Our target is a thiol reductase thioredoxin from Salipaludibacillus: MKKIDSREQLLNKLNTEPQIWVYFYAPMCGTCEIARSFIKMVEQVRENEFVHEVDLNFLKNEAFQWEVQSVPCLIYFERGEPQKKLYAFESVSTVFEFTSDQNSAKKGD

Our binder is a nanobody, and it starts as: QVQLQESGGGLVQAGGSLRLSCAASGFTFTDYIMGWYRQAPGKEREFVAWINSKGTALYADSVKGRFTISRDNAKNTVYLQMNSLKPEDTAVYYCARKLPGRPLSPTYWGQGTQVTVSS

Computed backbone of the complex, before any changes:
Amino acid sequence: MKKIDSREQLLNKLNTEPQIWVYFYAPMCGTCEIARSFIKMVEQVRENEFVHEVDLNFLKNEAFQWEVQSVPCLIYFERGEPQKKLYAFESVSTVFEFTSDQNSAKKGD
Amino acid sequence: QVQLQESGGGLVQAGGSLRLSCAASGFTFTDYIMGWYRQAPGKEREFVAWINSKGTALYADSVKGRFTISRDNAKNTVYLQMNSLKPEDTAVYYCARKLPGRPLSPTYWGQGTQVTVSS
Repeated sequence: MKKIDSREQLLNKLNTEPQIWVYFYAPMCGTCEIARSFIKMVEQVRENEFVHEVDLNFLKNEAFQWEVQSVPCLIYFERGEPQKKLYAFESVSTVFEFTSDQNSAKKGD
Repeated sequence: QVQLQESGGGLVQAGGSLRLSCAASGFTFTDYIMGWYRQAPGKEREFVAWINSKGTALYADSVKGRFTISRDNAKNTVYLQMNSLKPEDTAVYYCARKLPGRPLSPTYWGQGTQVTVSS
């Protein structure tokens, strides 16, 4: 995962990247380390470090606006707007499927 | 034309083993991650395993330690070695292909091969 070190860095990426995956964590969060390990495993198999991680404490107003209820939380954003959220990091397959297109067909696109 | 042709399915008693194969054609095999999904009657397709071109693999919790995914890049073939089979492993098994680096890229599916595990 790519670390985001400030509120301003995140907001700049949301403004410039049409699609972004953001993982929200907090210090002293045991379940956040499990979720981090699952995300890293998915990134390794996909051969792409596509998730940005950020401490939710940098983002108190945005956490309210995006309705982030707890950590760990993974959010997919399109054009700066949250599209879907994952809170229950039950397995690596949960993370893999959350980051996948569920409407795929046999066609070779 | 992209093709994924599964083989090696069949009827096996619980505790037994099967090896599934998927022959791939019509694309550059080493550019893709390859995988297996399964679908039992009346259920949605579920993740079984994925493997990238470097050999890094992921497994569903339900099969971890019993199933092994592998690939032979020279033969354009992906395998699923299934050991310690259980009746709940009964499903149609689908070979799958996905472009790496784009999480929302579509998954291409094969036609499937039936695996039936009797008690």

The site centers on two helical stretches of the target, one carrying M41, V45 and R46, the other F96 and E97, with W21 and Y76 on nearby strands. The nanobody's CDR1, CDR2 and framework cover the helices, while CDR3 reaches toward W21. Numbering is sequential along each chain and follows no antibody scheme. All structures and outcomes here come from a prediction model, and none is measured.

## L104V

We begin in CDR3, where L104 rests against the target's W21, Y76 and S100. Swap it for valine, and predicted affinity falls sharply. The model can no longer place the binder reliably, perhaps because valine is too short to reach those aromatic rings.

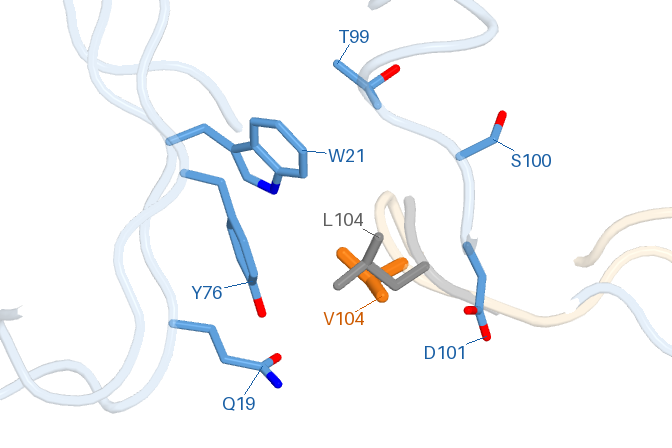
L104V near target W21, Y76 and S100, with the old side chain gray, the new one orange and target residues blue. Dashes in these pictures mark polar contacts in a single prediction; only those that persist from model to model count as bonds in the text.

## P103Q/S105Y/T107M

In the same loop, P103 lies against target W21, R46, F50 and T99, while S105 and T107 only graze the target's tail. This variant badly underperforms in silico. No dependable pose emerges. Losing proline's fit is a plausible cause, but we cannot separate the swaps.

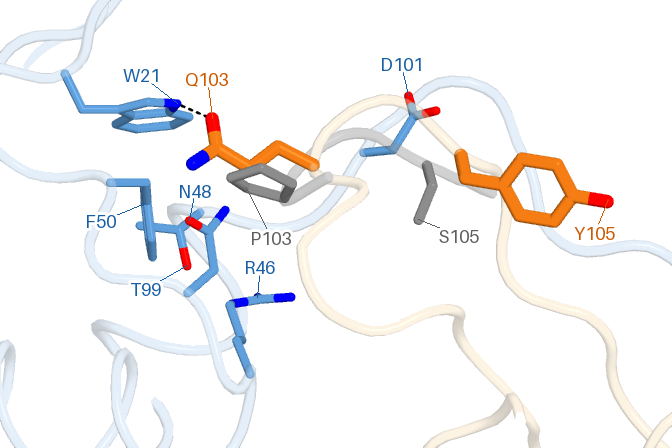
P103Q/S105Y near target W21, R46, F50 and D101.

## I33L

Over in CDR1, I33 touches target F96. Leucine here is predicted to be beneficial, and this variant becomes the parent, the design we build on. L33 keeps F96 and adds target V45, so moving the side chain's branch outward may help it span both helices. Elsewhere, binder L104 gains a backbone hydrogen bond with target T99.

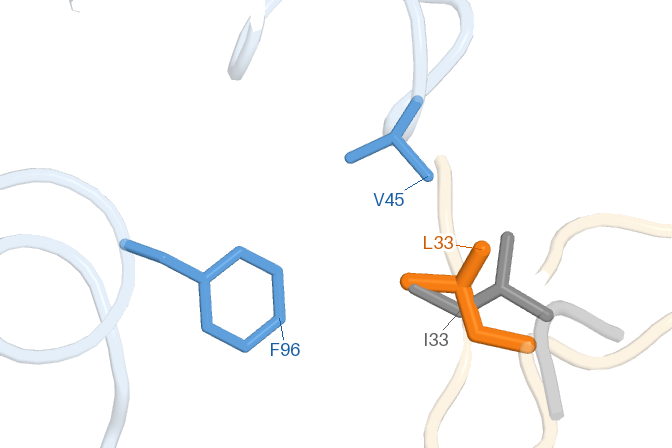
I33L beside target V45 and F96.

## G101P/P103G/L104I

Back in CDR3, G101 hydrogen-bonds through its backbone to target N48, while P103 and L104 share the target's W21. With all three swapped, the nanobody is far less likely to bind, by the model. Its position becomes uncertain. Shifting the rigid proline and flexible glycine may reshape the loop, though isoleucine could also contribute.

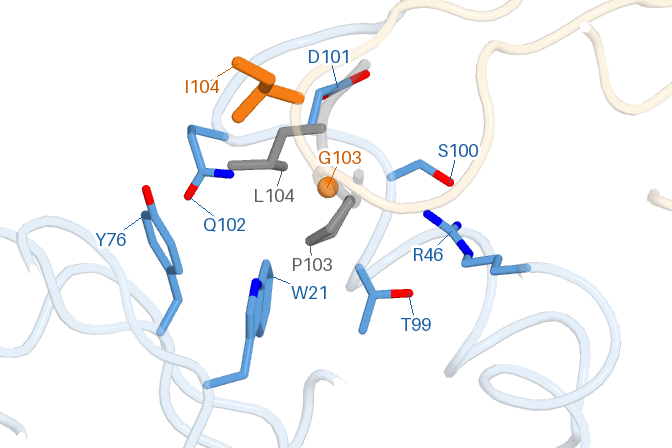
P103G/L104I near target W21, R46, Y76 and T99.

## Y59F/G101D/L104H

Y59, in CDR2, brushes target V92. Binder G101 bonds to target N48, and binder L104 contacts target W21, Y76 and T99 through D101. The variant is inferior by the score. F59 and D101 preserve their predecessors' contacts, but H104 retains only Y76. That suggests a polar ring suits this patch poorly, although the swap is not isolated.

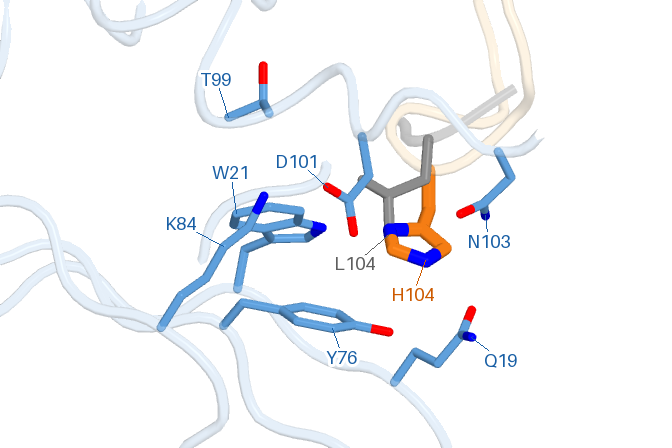
L104H near target W21, Y76 and T99.

## Y108S

Y108, late in CDR3, has no lasting contact with the target in this parent. With serine, predicted affinity drops steeply. S108 finds no partner either, while binder L104 loses its hold on target T99 and S100. Direct contacts don't explain this; the ring may support the loop's shape.

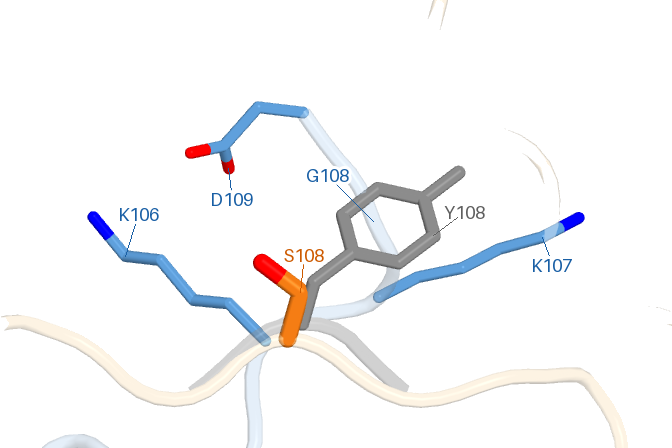
Y108S beside target K106 through D109.

## K54D/L58I/T107M

In CDR2, K54 meets target E47, and L58 nestles among target M41, V42, V45, V92 and F96. In CDR3, T107 skims target S104. The combination is predicted to be strongly deleterious, and the model settles on no pose. Aspartate may repel E47, or isoleucine may fit the hydrophobic cluster badly, and we cannot rule out the methionine.

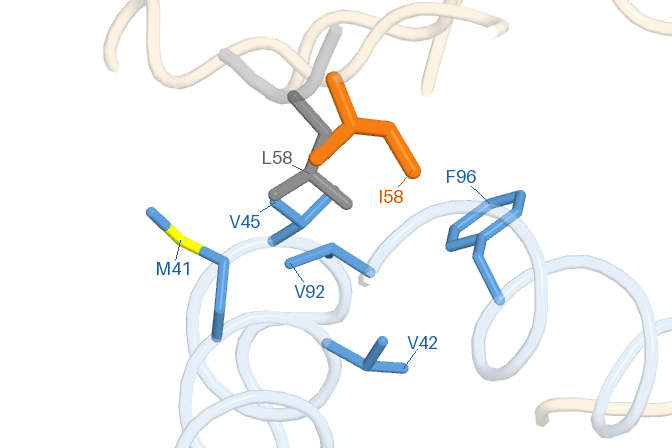
L58I among target M41, V42, V45, V92 and F96.

## P100A

P100, in CDR3, leans on target R46. The alanine variant outperforms the parent in silico, so we carry it forward alongside I33L. A100 itself only brushes target R46 and E47, but neighboring G101 regains a backbone hydrogen bond with R46, and binder L33 shifts from target V45 to R46. Removing proline's constraint may let the backbone settle.

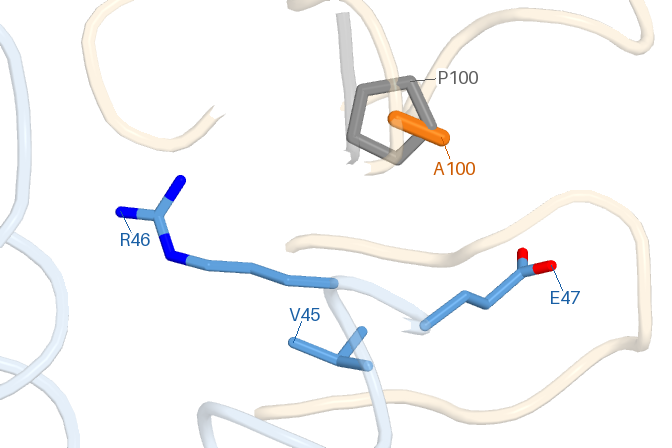
P100A beside target V45, R46 and E47.

## L58W

Now we put tryptophan in place of L58, which contacts target M41, V42, V45 and V92. By the model, binding becomes much less likely. There is no trustworthy pose to inspect, but the space between the helices probably cannot take so large a ring.

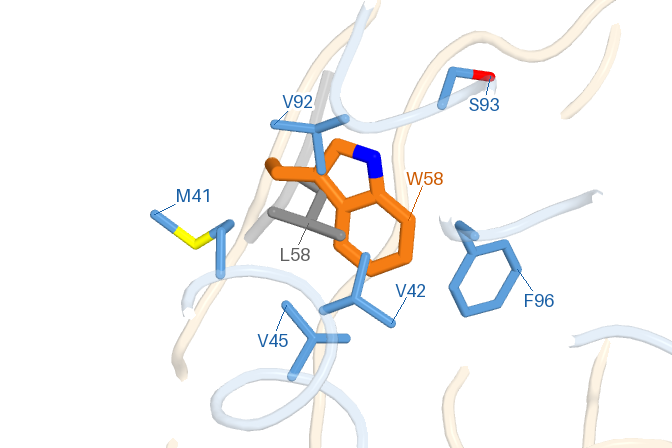
L58W among target M41, V45, V92 and F96.

## G101R

Binder G101 holds target R46 and N48 through backbone hydrogen bonds. Arginine is predicted to be neutral, and the parent stays. Both bonds survive, and R101 also touches target E47 and bonds to its backbone. The cost of ordering a long side chain may cancel that gain.

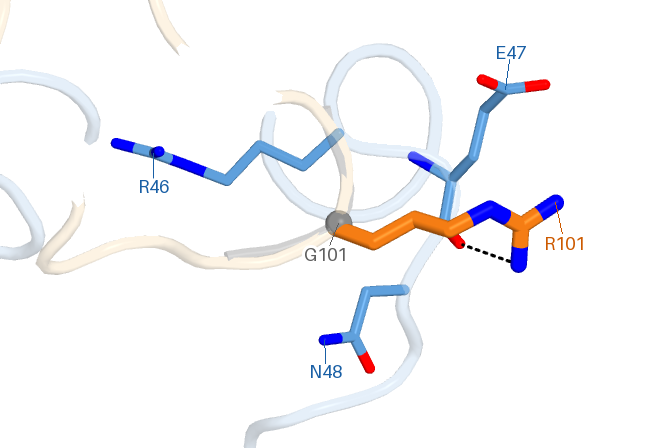
G101R beside target R46, E47 and N48.

## Y108H

In the current parent, Y108 lies along target K106, K107 and G108, hydrogen-bonding to the backbone of the last. Histidine leaves predicted affinity about level, so we keep tyrosine. H108 makes no persistent contact, which suggests that the tail contacts matter less than having a ring here.

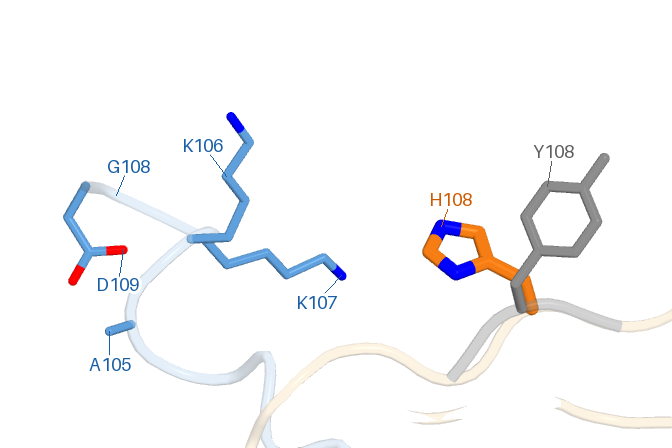
Y108H beside target A105 through D109.

## G101D

We return to G101 and its bonds with target R46 and N48, this time with aspartate alone. The variant underperforms in silico. The N48 bond remains, but the R46 bond goes. Since arginine is tolerated, the likelier problem is charge, with the acid repelled by target E47.

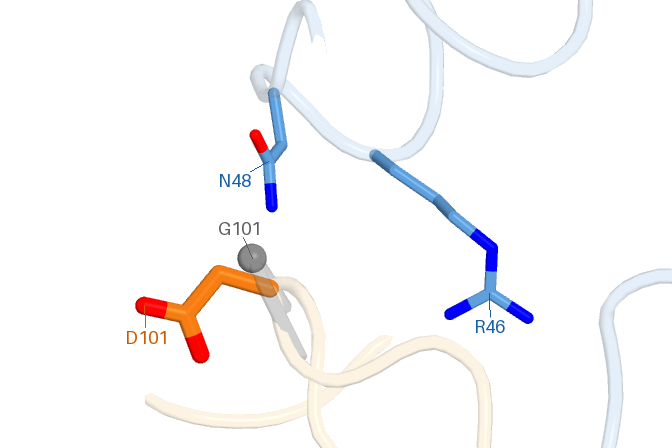
G101D beside target R46 and N48.

## W50V/T56I/A100R

In CDR2, W50 touches target F96 and T56 touches target Q44; in CDR3, A100 grazes target R46 and E47. Predicted affinity rises greatly, and all three swaps enter the parent. V50 still reaches F96, I56 meets target V45, and R100 lies against E47. Binder K98 also gains contact with F96. Less bulk, a more hydrophobic neighbor for V45 and positive charge near an acid could each help, but the credit belongs to the set.

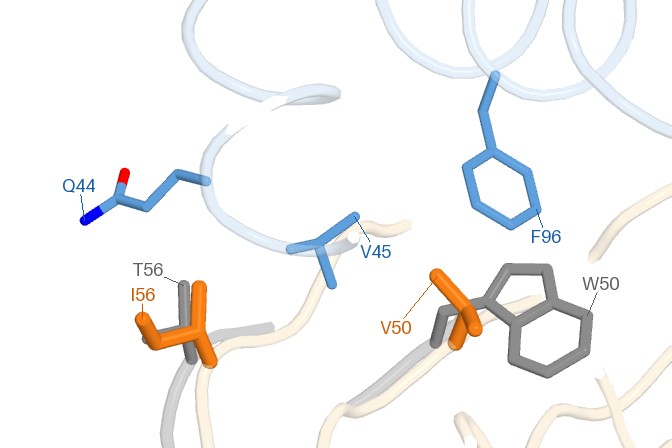
W50V/T56I near target Q44, V45 and F96.

## R100W

Next, tryptophan replaces the R100 that sits against target E47. This variant is far inferior by the score. W100 still touches E47, but binder N52 loses its bond to target Q44, and binder L33 slips from target R46 to V45. A bulky, uncharged ring seems to disturb this polar edge.

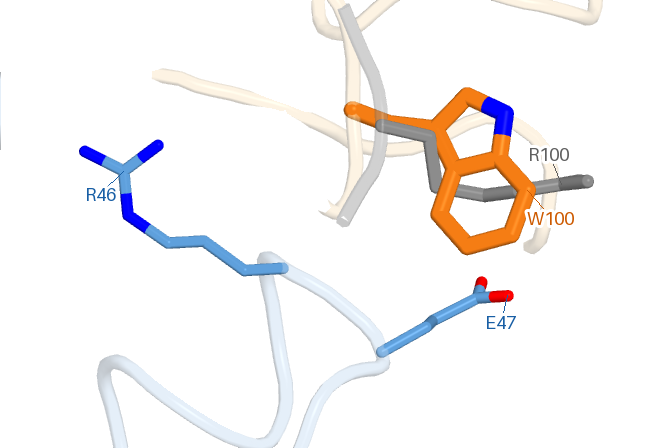
R100W beside target R46 and E47.

## P103D

Binder P103 fits against target W21, F50 and T99. Aspartate is predicted to be highly deleterious. D103 holds no stable contact, binder L104 loses W21, and binder G101 loses its bond to target R46. The aromatic patch probably disfavors a charge, and the loop may also miss proline's stiffness.

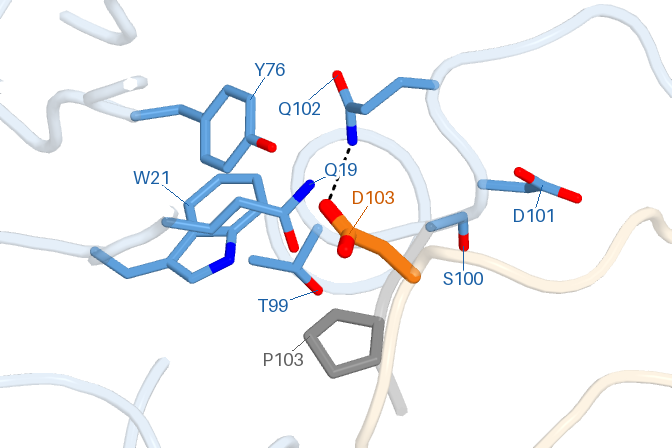
P103D near target W21, Y76 and T99.

## Y108F

Binder Y108 now only skims target G108 and D109. Removing its hydroxyl makes no real difference in silico, and the parent stands. F108 has no enduring contact. With histidine and phenylalanine tolerated and serine costly, the ring appears to be what counts.

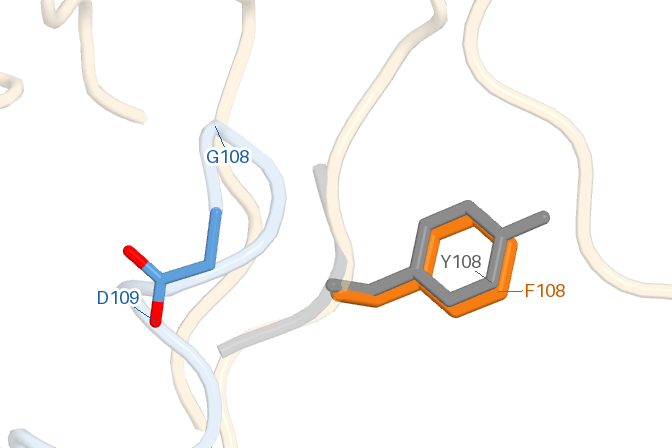
Y108F beside target G108 and D109.

## What the predictions favor

The best design carries I33L/W50V/T56I/P100R. Its modelled interface is confident, and it far outperforms the start in silico: QVQLQESGGGLVQAGGSLRLSCAASGFTFTDYLMGWYRQAPGKEREFVAVINSKGIALYADSVKGRFTISRDNAKNTVYLQMNSLKPEDTAVYYCARKLRGRPLSPTYWGQGTQVTVSS

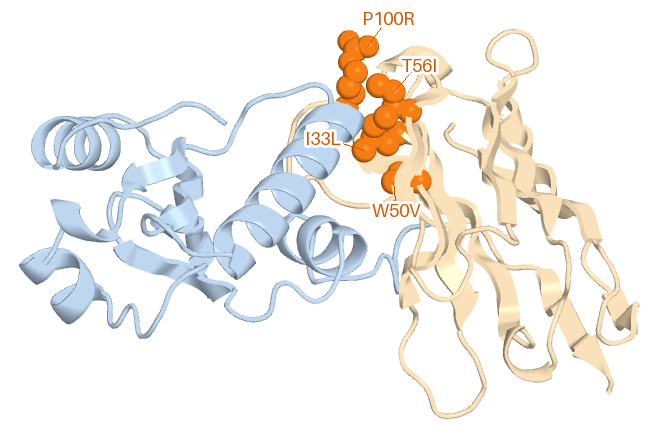
The final complex, with the target pale blue, the binder pale orange and side chains that differ from the start as orange spheres.

So what does this target want? The predictions favor two closely fitted hydrophobic contacts. At the target's helices, that means leucine at binder positions 33 and 58, with V50 and I56 favored as a set with R100. At the target's aromatic patch of W21, F50 and Y76, it means binder P103 and L104. Every variant that alters L58, P103 or L104 lowers predicted affinity.

Around the target's R46 and E47, the model favors arginine at binder position 100, and glycine or arginine at 101 to maintain the backbone bonds. Binder position 108 appears to need an aromatic ring, even without steady contact. On the binder, the predictions argue against tryptophan at 58 or 100, aspartate at 101 or 103, a shorter side chain at 104, and serine at 108.